User: The target is a Jacalin-type lectin domain-containing protein from Agaricales.

Target sequence: MTLVAIRSVQFPNRYVRLDGQGVSTLTGPGGGKVNTQTFIGTYETFILQLNDDKTVSFGSTVFKDVFIRMSAAGVPQGENVTGGGGTVNGQFTARTLERFHIHQKADAPGQYKGVVGIESVESPGRFLRLDGNAGLVNVQGVFKTYEEFEILVVG

Starting minibinder: MSEEEEIEKEVDKFIKFLEKLYEEAKKKGEDDVAAVLNALINYLKRTPDPKVKEKFMKRQKEFVKKHFGEEILRRLRRLR

A model of the two together, with the target as the first chain:
Amino acid sequence: MTLVAIRSVQFPNRYVRLDGQGVSTLTGPGGGKVNTQTFIGTYETFILQLNDDKTVSFGSTVFKDVFIRMSAAGVPQGENVTGGGGTVNGQFTARTLERFHIHQKADAPGQYKGVVGIESVESPGRFLRLDGNAGLVNVQGVFKTYEEFEILVVG
Amino acid sequence: MSEEEEIEKEVDKFIKFLEKLYEEAKKKGEDDVAAVLNALINYLKRTPDPKVKEKFMKRQKEFVKKHFGEEILRRLRRLR
Repeated sequence: MTLVAIRSVQFPNRYVRLDGQGVSTLTGPGGGKVNTQTFIGTYETFILQLNDDKTVSFGSTVFKDVFIRMSAAGVPQGENVTGGGGTVNGQFTARTLERFHIHQKADAPGQYKGVVGIESVESPGRFLRLDGNAGLVNVQGVFKTYEEFEILVVG
Repeated sequence: MSEEEEIEKEVDKFIKFLEKLYEEAKKKGEDDVAAVLNALINYLKRTPDPKVKEKFMKRQKEFVKKHFGEEILRRLRRLR
């Protein structure tokens, strides 16, 4: 089991936070709340899951079987949506909207800062986005600065 | 050689092993796997306490077995 935090590069004191309260069964729209935090607590610590299809999912350490979910509805591939869009929340079990491709920018081991993009498997070209000023985690159709993260192993 | 020096030597071997797996993943186009391996490598390189690294390394050998197969750990032992 590998524990990670998801830190914004553009807002380096901001971490992705999942509150999975009320997420105990699989539902169509998902539930809970994904937002930001200024420290790594239990809601900001995820189980890094490498799936059998070699995609990645982020499981809550607090809410059993709850994973980060991304719905890119209303966010076209390749287009910058002002302020971002879509919905990032929680879902019971890692199904289609809870699987991500990791786009690594590092050139070689040992030199990496570990800067990545976190792309939806279900919605290609749509990336996790964090706006530290708005305290918002949502979806963007381009891979720019608000979509740059570090996946930090914490344990 | 102290216990902590032996641990650091074993951790350094494990890092080199993970770096080889990383390069293989990149060659296969398995960028997700490569990103996970990179995160593990960076943690081991930046963590100062040898005993913390040893505990982490032992746990990550199970991860490696799960995703690369049990026989892959023979390559680690050959690095000596």

All structures and binding outcomes here are computed, not measured.

The first variant makes D31G, V36Q and N38Y in binder helix 2. D31 grazes target I102, V36 packs on target L48, and N38 on target Y112. What happens?

Reply: It is predicted to bind more weakly than the starting design, which remains the parent. G31 grazes target I102 and Q104, Y38 lies against Y112, K113 and G114, and Q36 still meets L48. A polar amide may suit that leucine poorly, though no mutation is isolated.

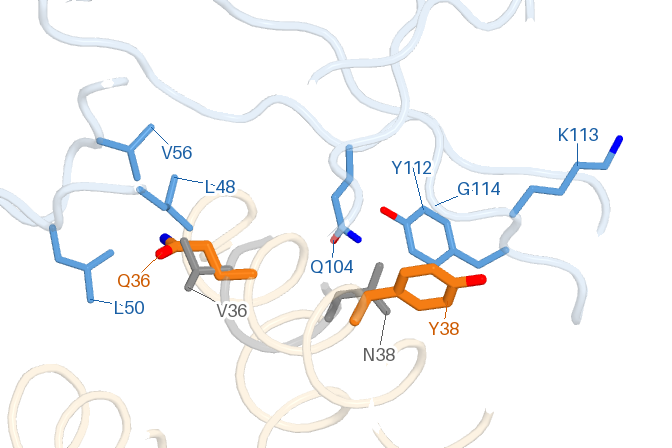
N38Y and V36Q near target L48 and Y112, with old side chains gray, new ones orange and target residues blue. Dashes in these pictures mark polar contacts in a single prediction; the discussion ignores those that don't recur across predictions.

User: What about D32W with Q60V? D32 hydrogen-bonds to target H101 and the I102 backbone; Q60, in helix 3, has no steady contact.

Reply: The pair is predicted to diminish binding greatly. W32 packs on target L50, K54 and I102 without those hydrogen bonds, and V60 makes no steady contact. Binder A35 loses target I102 and Q104, suggesting that the large ring displaces the helix.

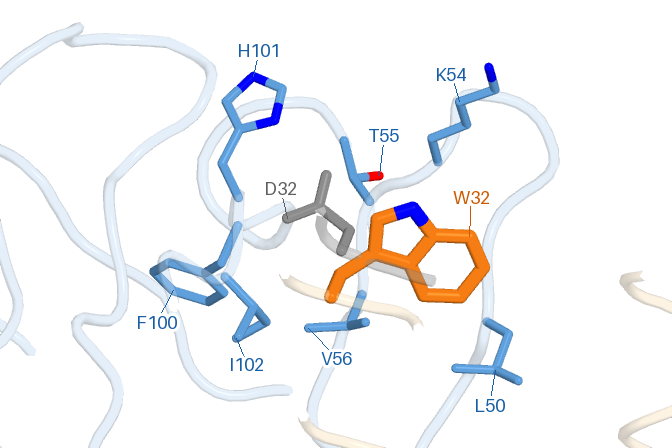
D32W among target L50, K54, H101 and I102.

User: And D32I alone, replacing that same hydrogen-bonding aspartate?

Reply: Predicted binding is much weaker. The pose shifts, I32 lies against target K54, T55, V56 and I102, and binder A35 again loses its packing. Position 32 probably needs a side chain that can hydrogen-bond in a tight space.

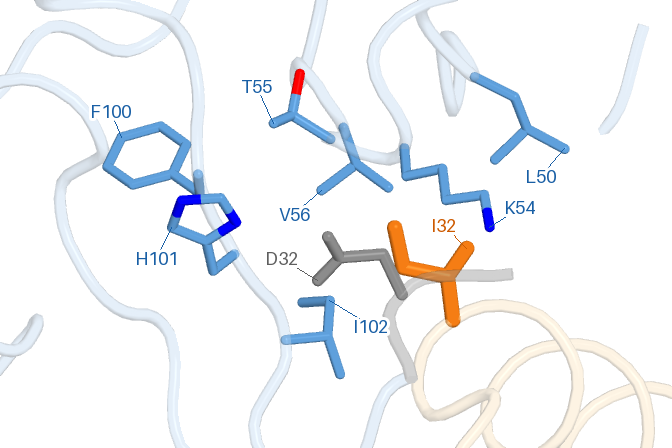
D32I beside target K54, V56 and I102.

User: Next come E30F and Y43W. Loop residue E30 forms a salt bridge with target K54, and Y43 in helix 2 packs on target V153.

Reply: This variant is predicted to bind far more weakly. No reliable pose emerges, so contacts cannot tell us which mutation is responsible.

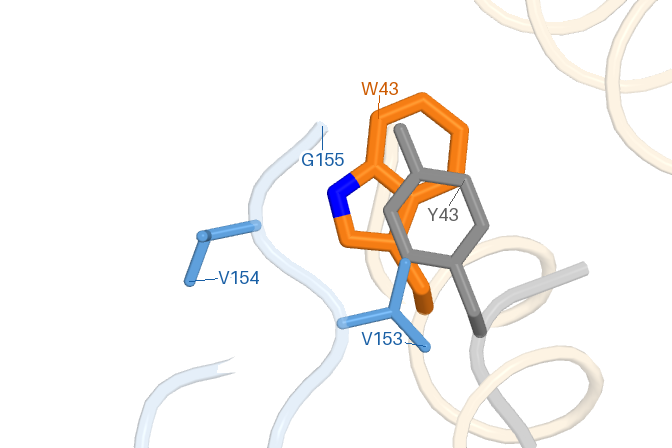
Y43W near target V153, V154 and G155.

User: How about E19D with A34S? E19 in helix 1 rests on target P109, and A34 brushes target Q104.

Reply: Though modest, these mutations are predicted to diminish binding sharply. The placement is uncertain, leaving the loss unexplained.

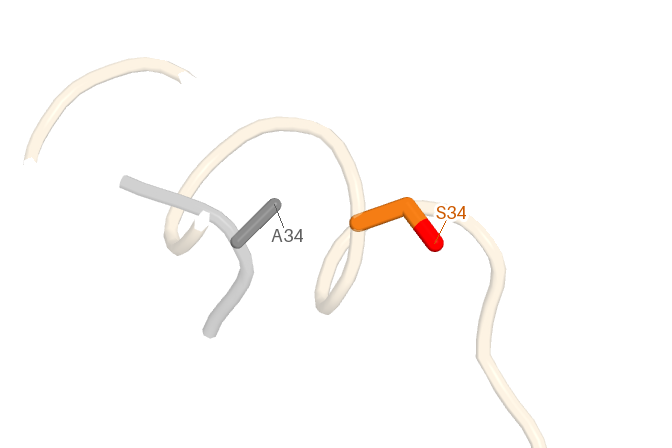
A34S, with no target residue close enough to draw.

User: What of D31M, D32K and F63L? D31 grazes target I102, D32 bonds to H101 and I102, and F63 in helix 3 covers target L50.

Reply: Much weaker binding is predicted, again without a dependable pose. A long lysine may fit position 32 badly, but the other mutations could contribute.

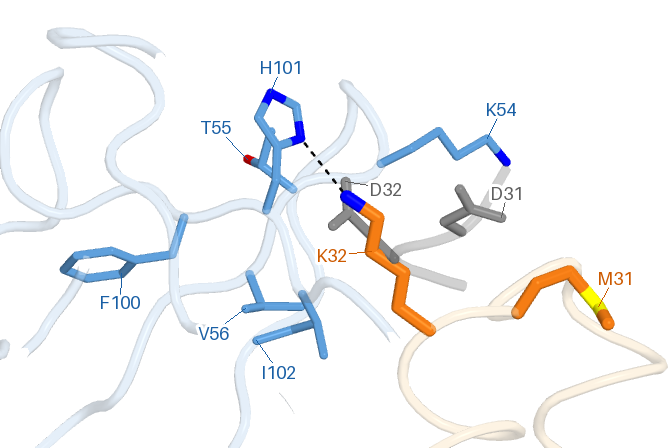
D32K and D31M near target K54, H101 and I102.

User: E30K reverses the charge of the residue paired with target K54. How does it fare?

Reply: It is predicted to boost binding and becomes the parent. K30 has no steady contact, while the backbone of binder H67 gains a hydrogen bond to target K54. The salt bridge appears dispensable, perhaps because K54 finds this other partner.

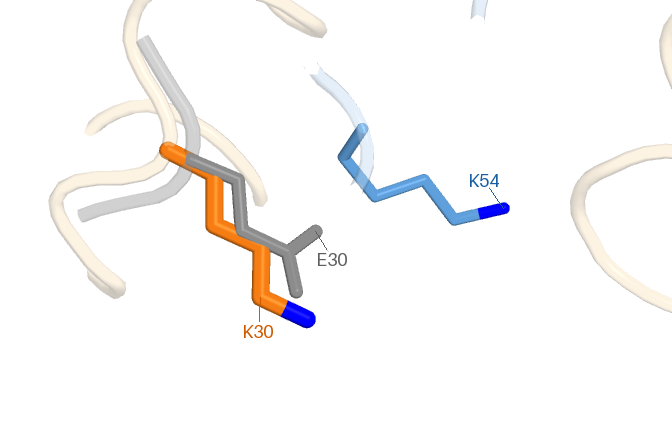
E30K beside target K54.

User: Now D31E, A35I and V36I. D31 brushes target I102 and Q104, A35 packs on both, and V36 sits on target L48.

Reply: Together they are predicted to bind far more weakly than the parent. E31 reaches target H103 and bonds to the Q104 backbone, I35 spreads onto H103 and V116, and I36 keeps L48. Despite the added contacts, the isoleucines may crowd the interface.

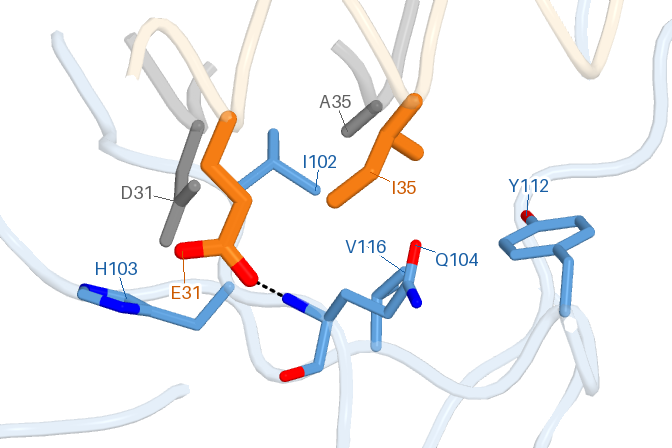
A35I and D31E near target I102, H103, Q104 and V116.

User: What does A35I do by itself, replacing the methyl against target I102 and Q104?

Reply: It is predicted to diminish binding severely. I35 packs on target I102, V116 and I151, while binder D32 loses its hydrogen bonds. The extra bulk likely pushes the neighboring helix turn off the target strand.

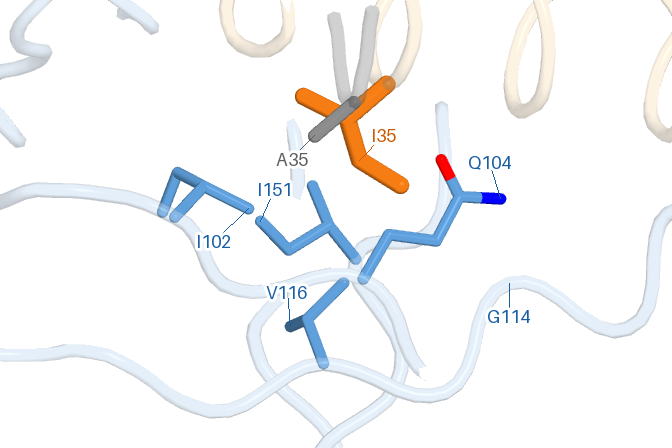
A35I among target I102, V116 and I151.

User: And F56Q? This helix 3 phenylalanine lies on target V153 and G155.

Reply: The variant is predicted to bind much more weakly. Q56 only skims target V153, and binder Q60 loses a hydrogen bond it makes to target T2 in the parent. Glutamine probably cannot replace the ring's broad nonpolar face.

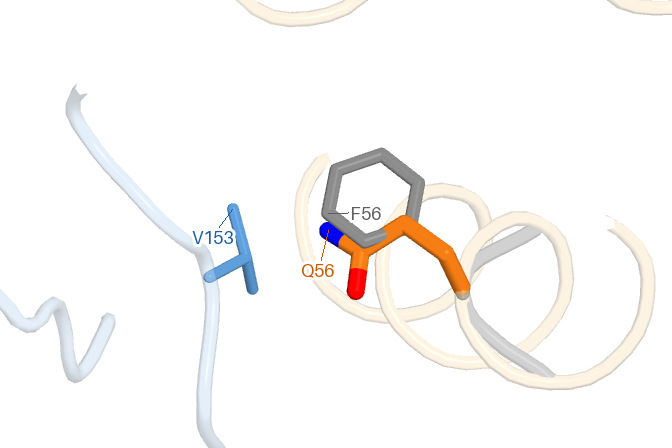
F56Q near target V153, with the parent laid onto the new pose.

User: What about D31E with D32S? D31 lightly touches target I102 and Q104; D32 bonds to H101 and the I102 backbone.

Reply: Tighter binding is predicted, making this the new parent. E31 hydrogen-bonds to target H103 and the Q104 backbone. S32 gives up H101 but packs on I102 and keeps the backbone bond. Glutamate's reach and serine's small hydroxyl plausibly suit this strand, though the credit cannot be divided.

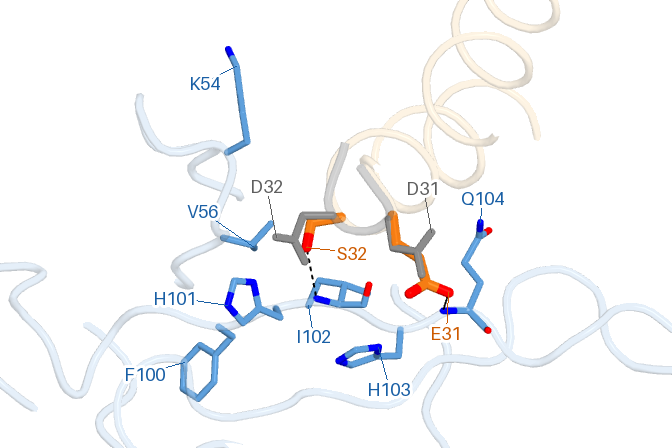
D32S and D31E along target H101, I102, H103 and Q104.

User: Next are E31K, A35G and F56L. E31 bonds to target H103 and Q104, A35 packs on I102 and Q104, and F56 covers V153 and G155.

Reply: They are predicted to diminish binding heavily, and no trustworthy pose results. Each alters an interface residue, so any could be responsible.

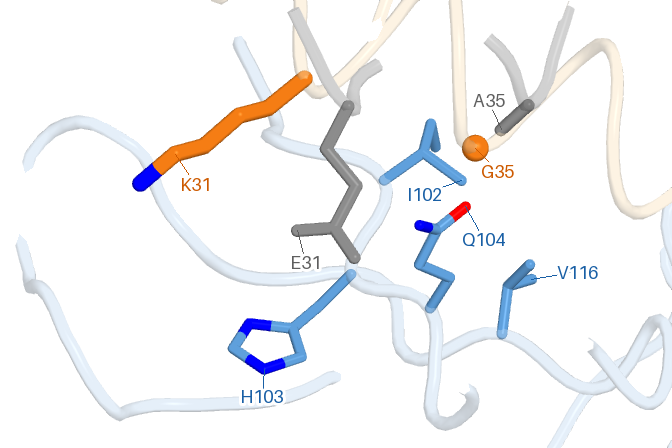
A35G and E31K near target I102, H103 and Q104.

User: And E31T, R46W and Q60L? In the parent, E31 hydrogen-bonds to target H103 and Q104, R46 in helix 2 to the V153 backbone, and Q60 to T2.

Reply: This variant is predicted to bind far more weakly. T31 merely grazes target I102, W46 and L60 have no steady contacts, and binder R59 loses its bond to the target M1 backbone. Losing polar links across the site is the likely cause.

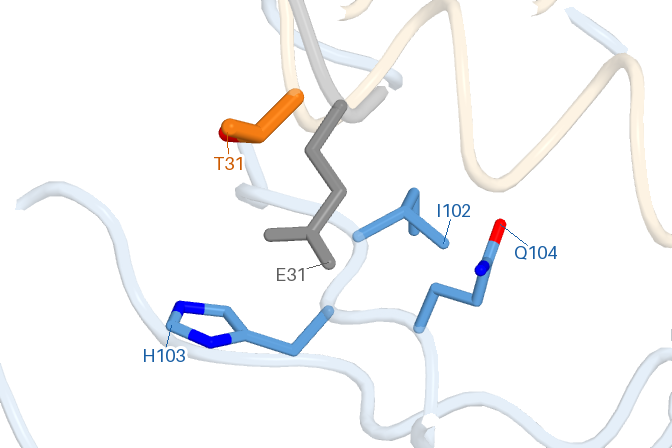
E31T beside target I102, H103 and Q104.

User: How about A35I with R59N? A35 sits against target I102 and Q104, and R59 in helix 3 bonds to the M1 backbone.

Reply: Predicted binding falls steeply. N59 bonds to target M1 through its own backbone. I35 also meets target H103 and V116, while binder Y22 loses its hydrogen bond to Q104. Crowding at 35 is again plausible.

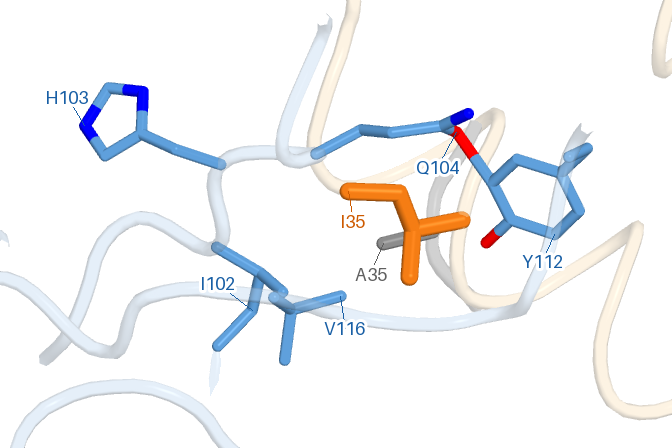
A35I among target I102, H103, Q104 and V116.

User: What about E8D in helix 1, K30E in the loop and L76F in helix 4? None of the old residues steadily touches the target.

Reply: The combination is predicted to boost binding and becomes the parent. E30 packs on target K54, while D8 and F76 have no steady contacts. The contacts do not explain the gain, especially since the opposite mutation at 30 was favored earlier.

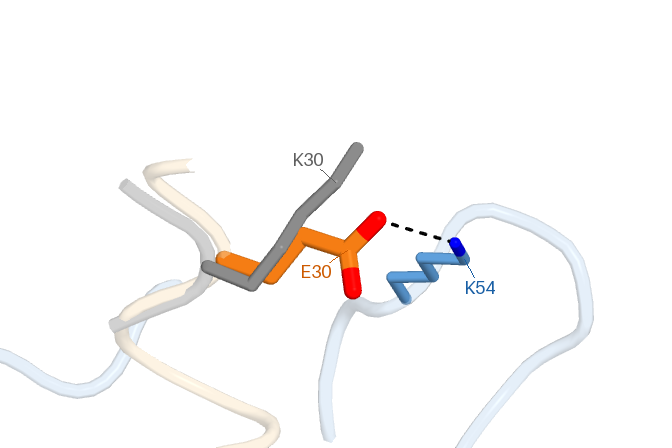
K30E beside target K54.

User: And Y22N, K26Y and E31L? In helix 1, Y22 bonds to target Q104 and K26 has no steady contact; E31 bonds to target H103 and Q104.

Reply: It is predicted to bind more weakly, so the parent stays. N22 loses contact, but Y26 bonds to target Q104 and packs on P109. L31 only brushes I102 and Q104. The new tyrosine may partly offset the lost hydrogen bonds.

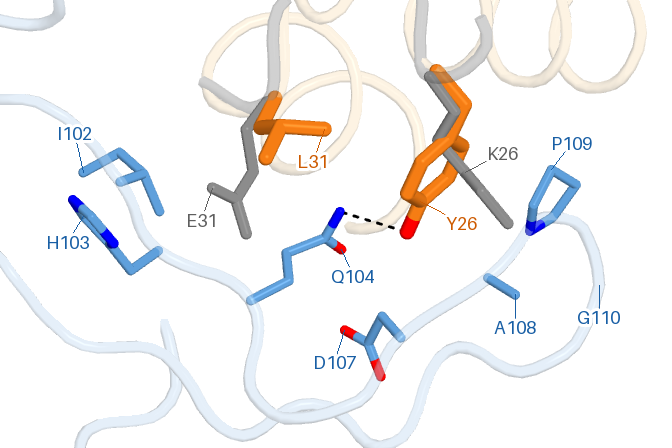
E31L and K26Y near target H103, Q104 and P109.

User: Which design is best overall?

Reply: The current parent, carrying E8D, D31E, D32S and L76F, with E30 restored. It is predicted to bind far more tightly than the start, with a confidently modelled interface.

Final sequence: MSEEEEIDKEVDKFIKFLEKLYEEAKKKGEESVAAVLNALINYLKRTPDPKVKEKFMKRQKEFVKKHFGEEILRRFRRLR

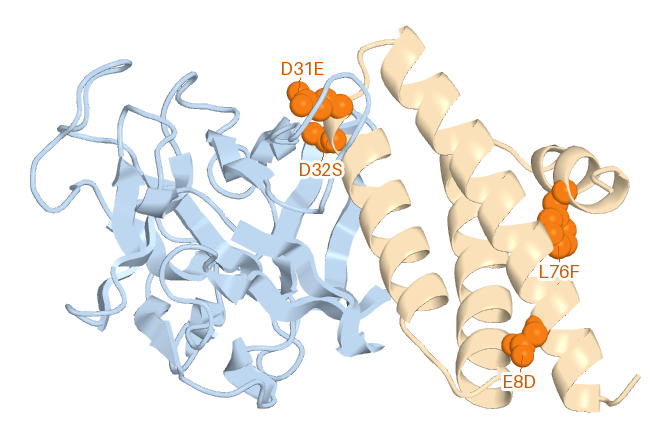
The final complex, with the target pale blue, the binder pale orange and side chains that differ from the start as orange spheres.

User: What does this target want from a binder?

Reply: The predictions favor hydrogen bonds along the target strand from I102 to Q104, supplied by a glutamate at binder position 31, a small polar residue such as serine at 32, and Y22. Alanine suits position 35.

They also favor keeping nonpolar cover: binder V33, F63 and H67 on target L50, V36 on L48, and the aromatic Y43 and F56 on V153. Binder R46, R59 and Q60 add hydrogen bonds to target V153, M1 and T2. Of these positions, only 56 is tested alone.

The clearest things to avoid are large hydrophobic residues at 32, isoleucine at 35 and glutamine at 56. Position 30 shows no consistent charge preference, and extra contacts do not by themselves mean tighter predicted binding.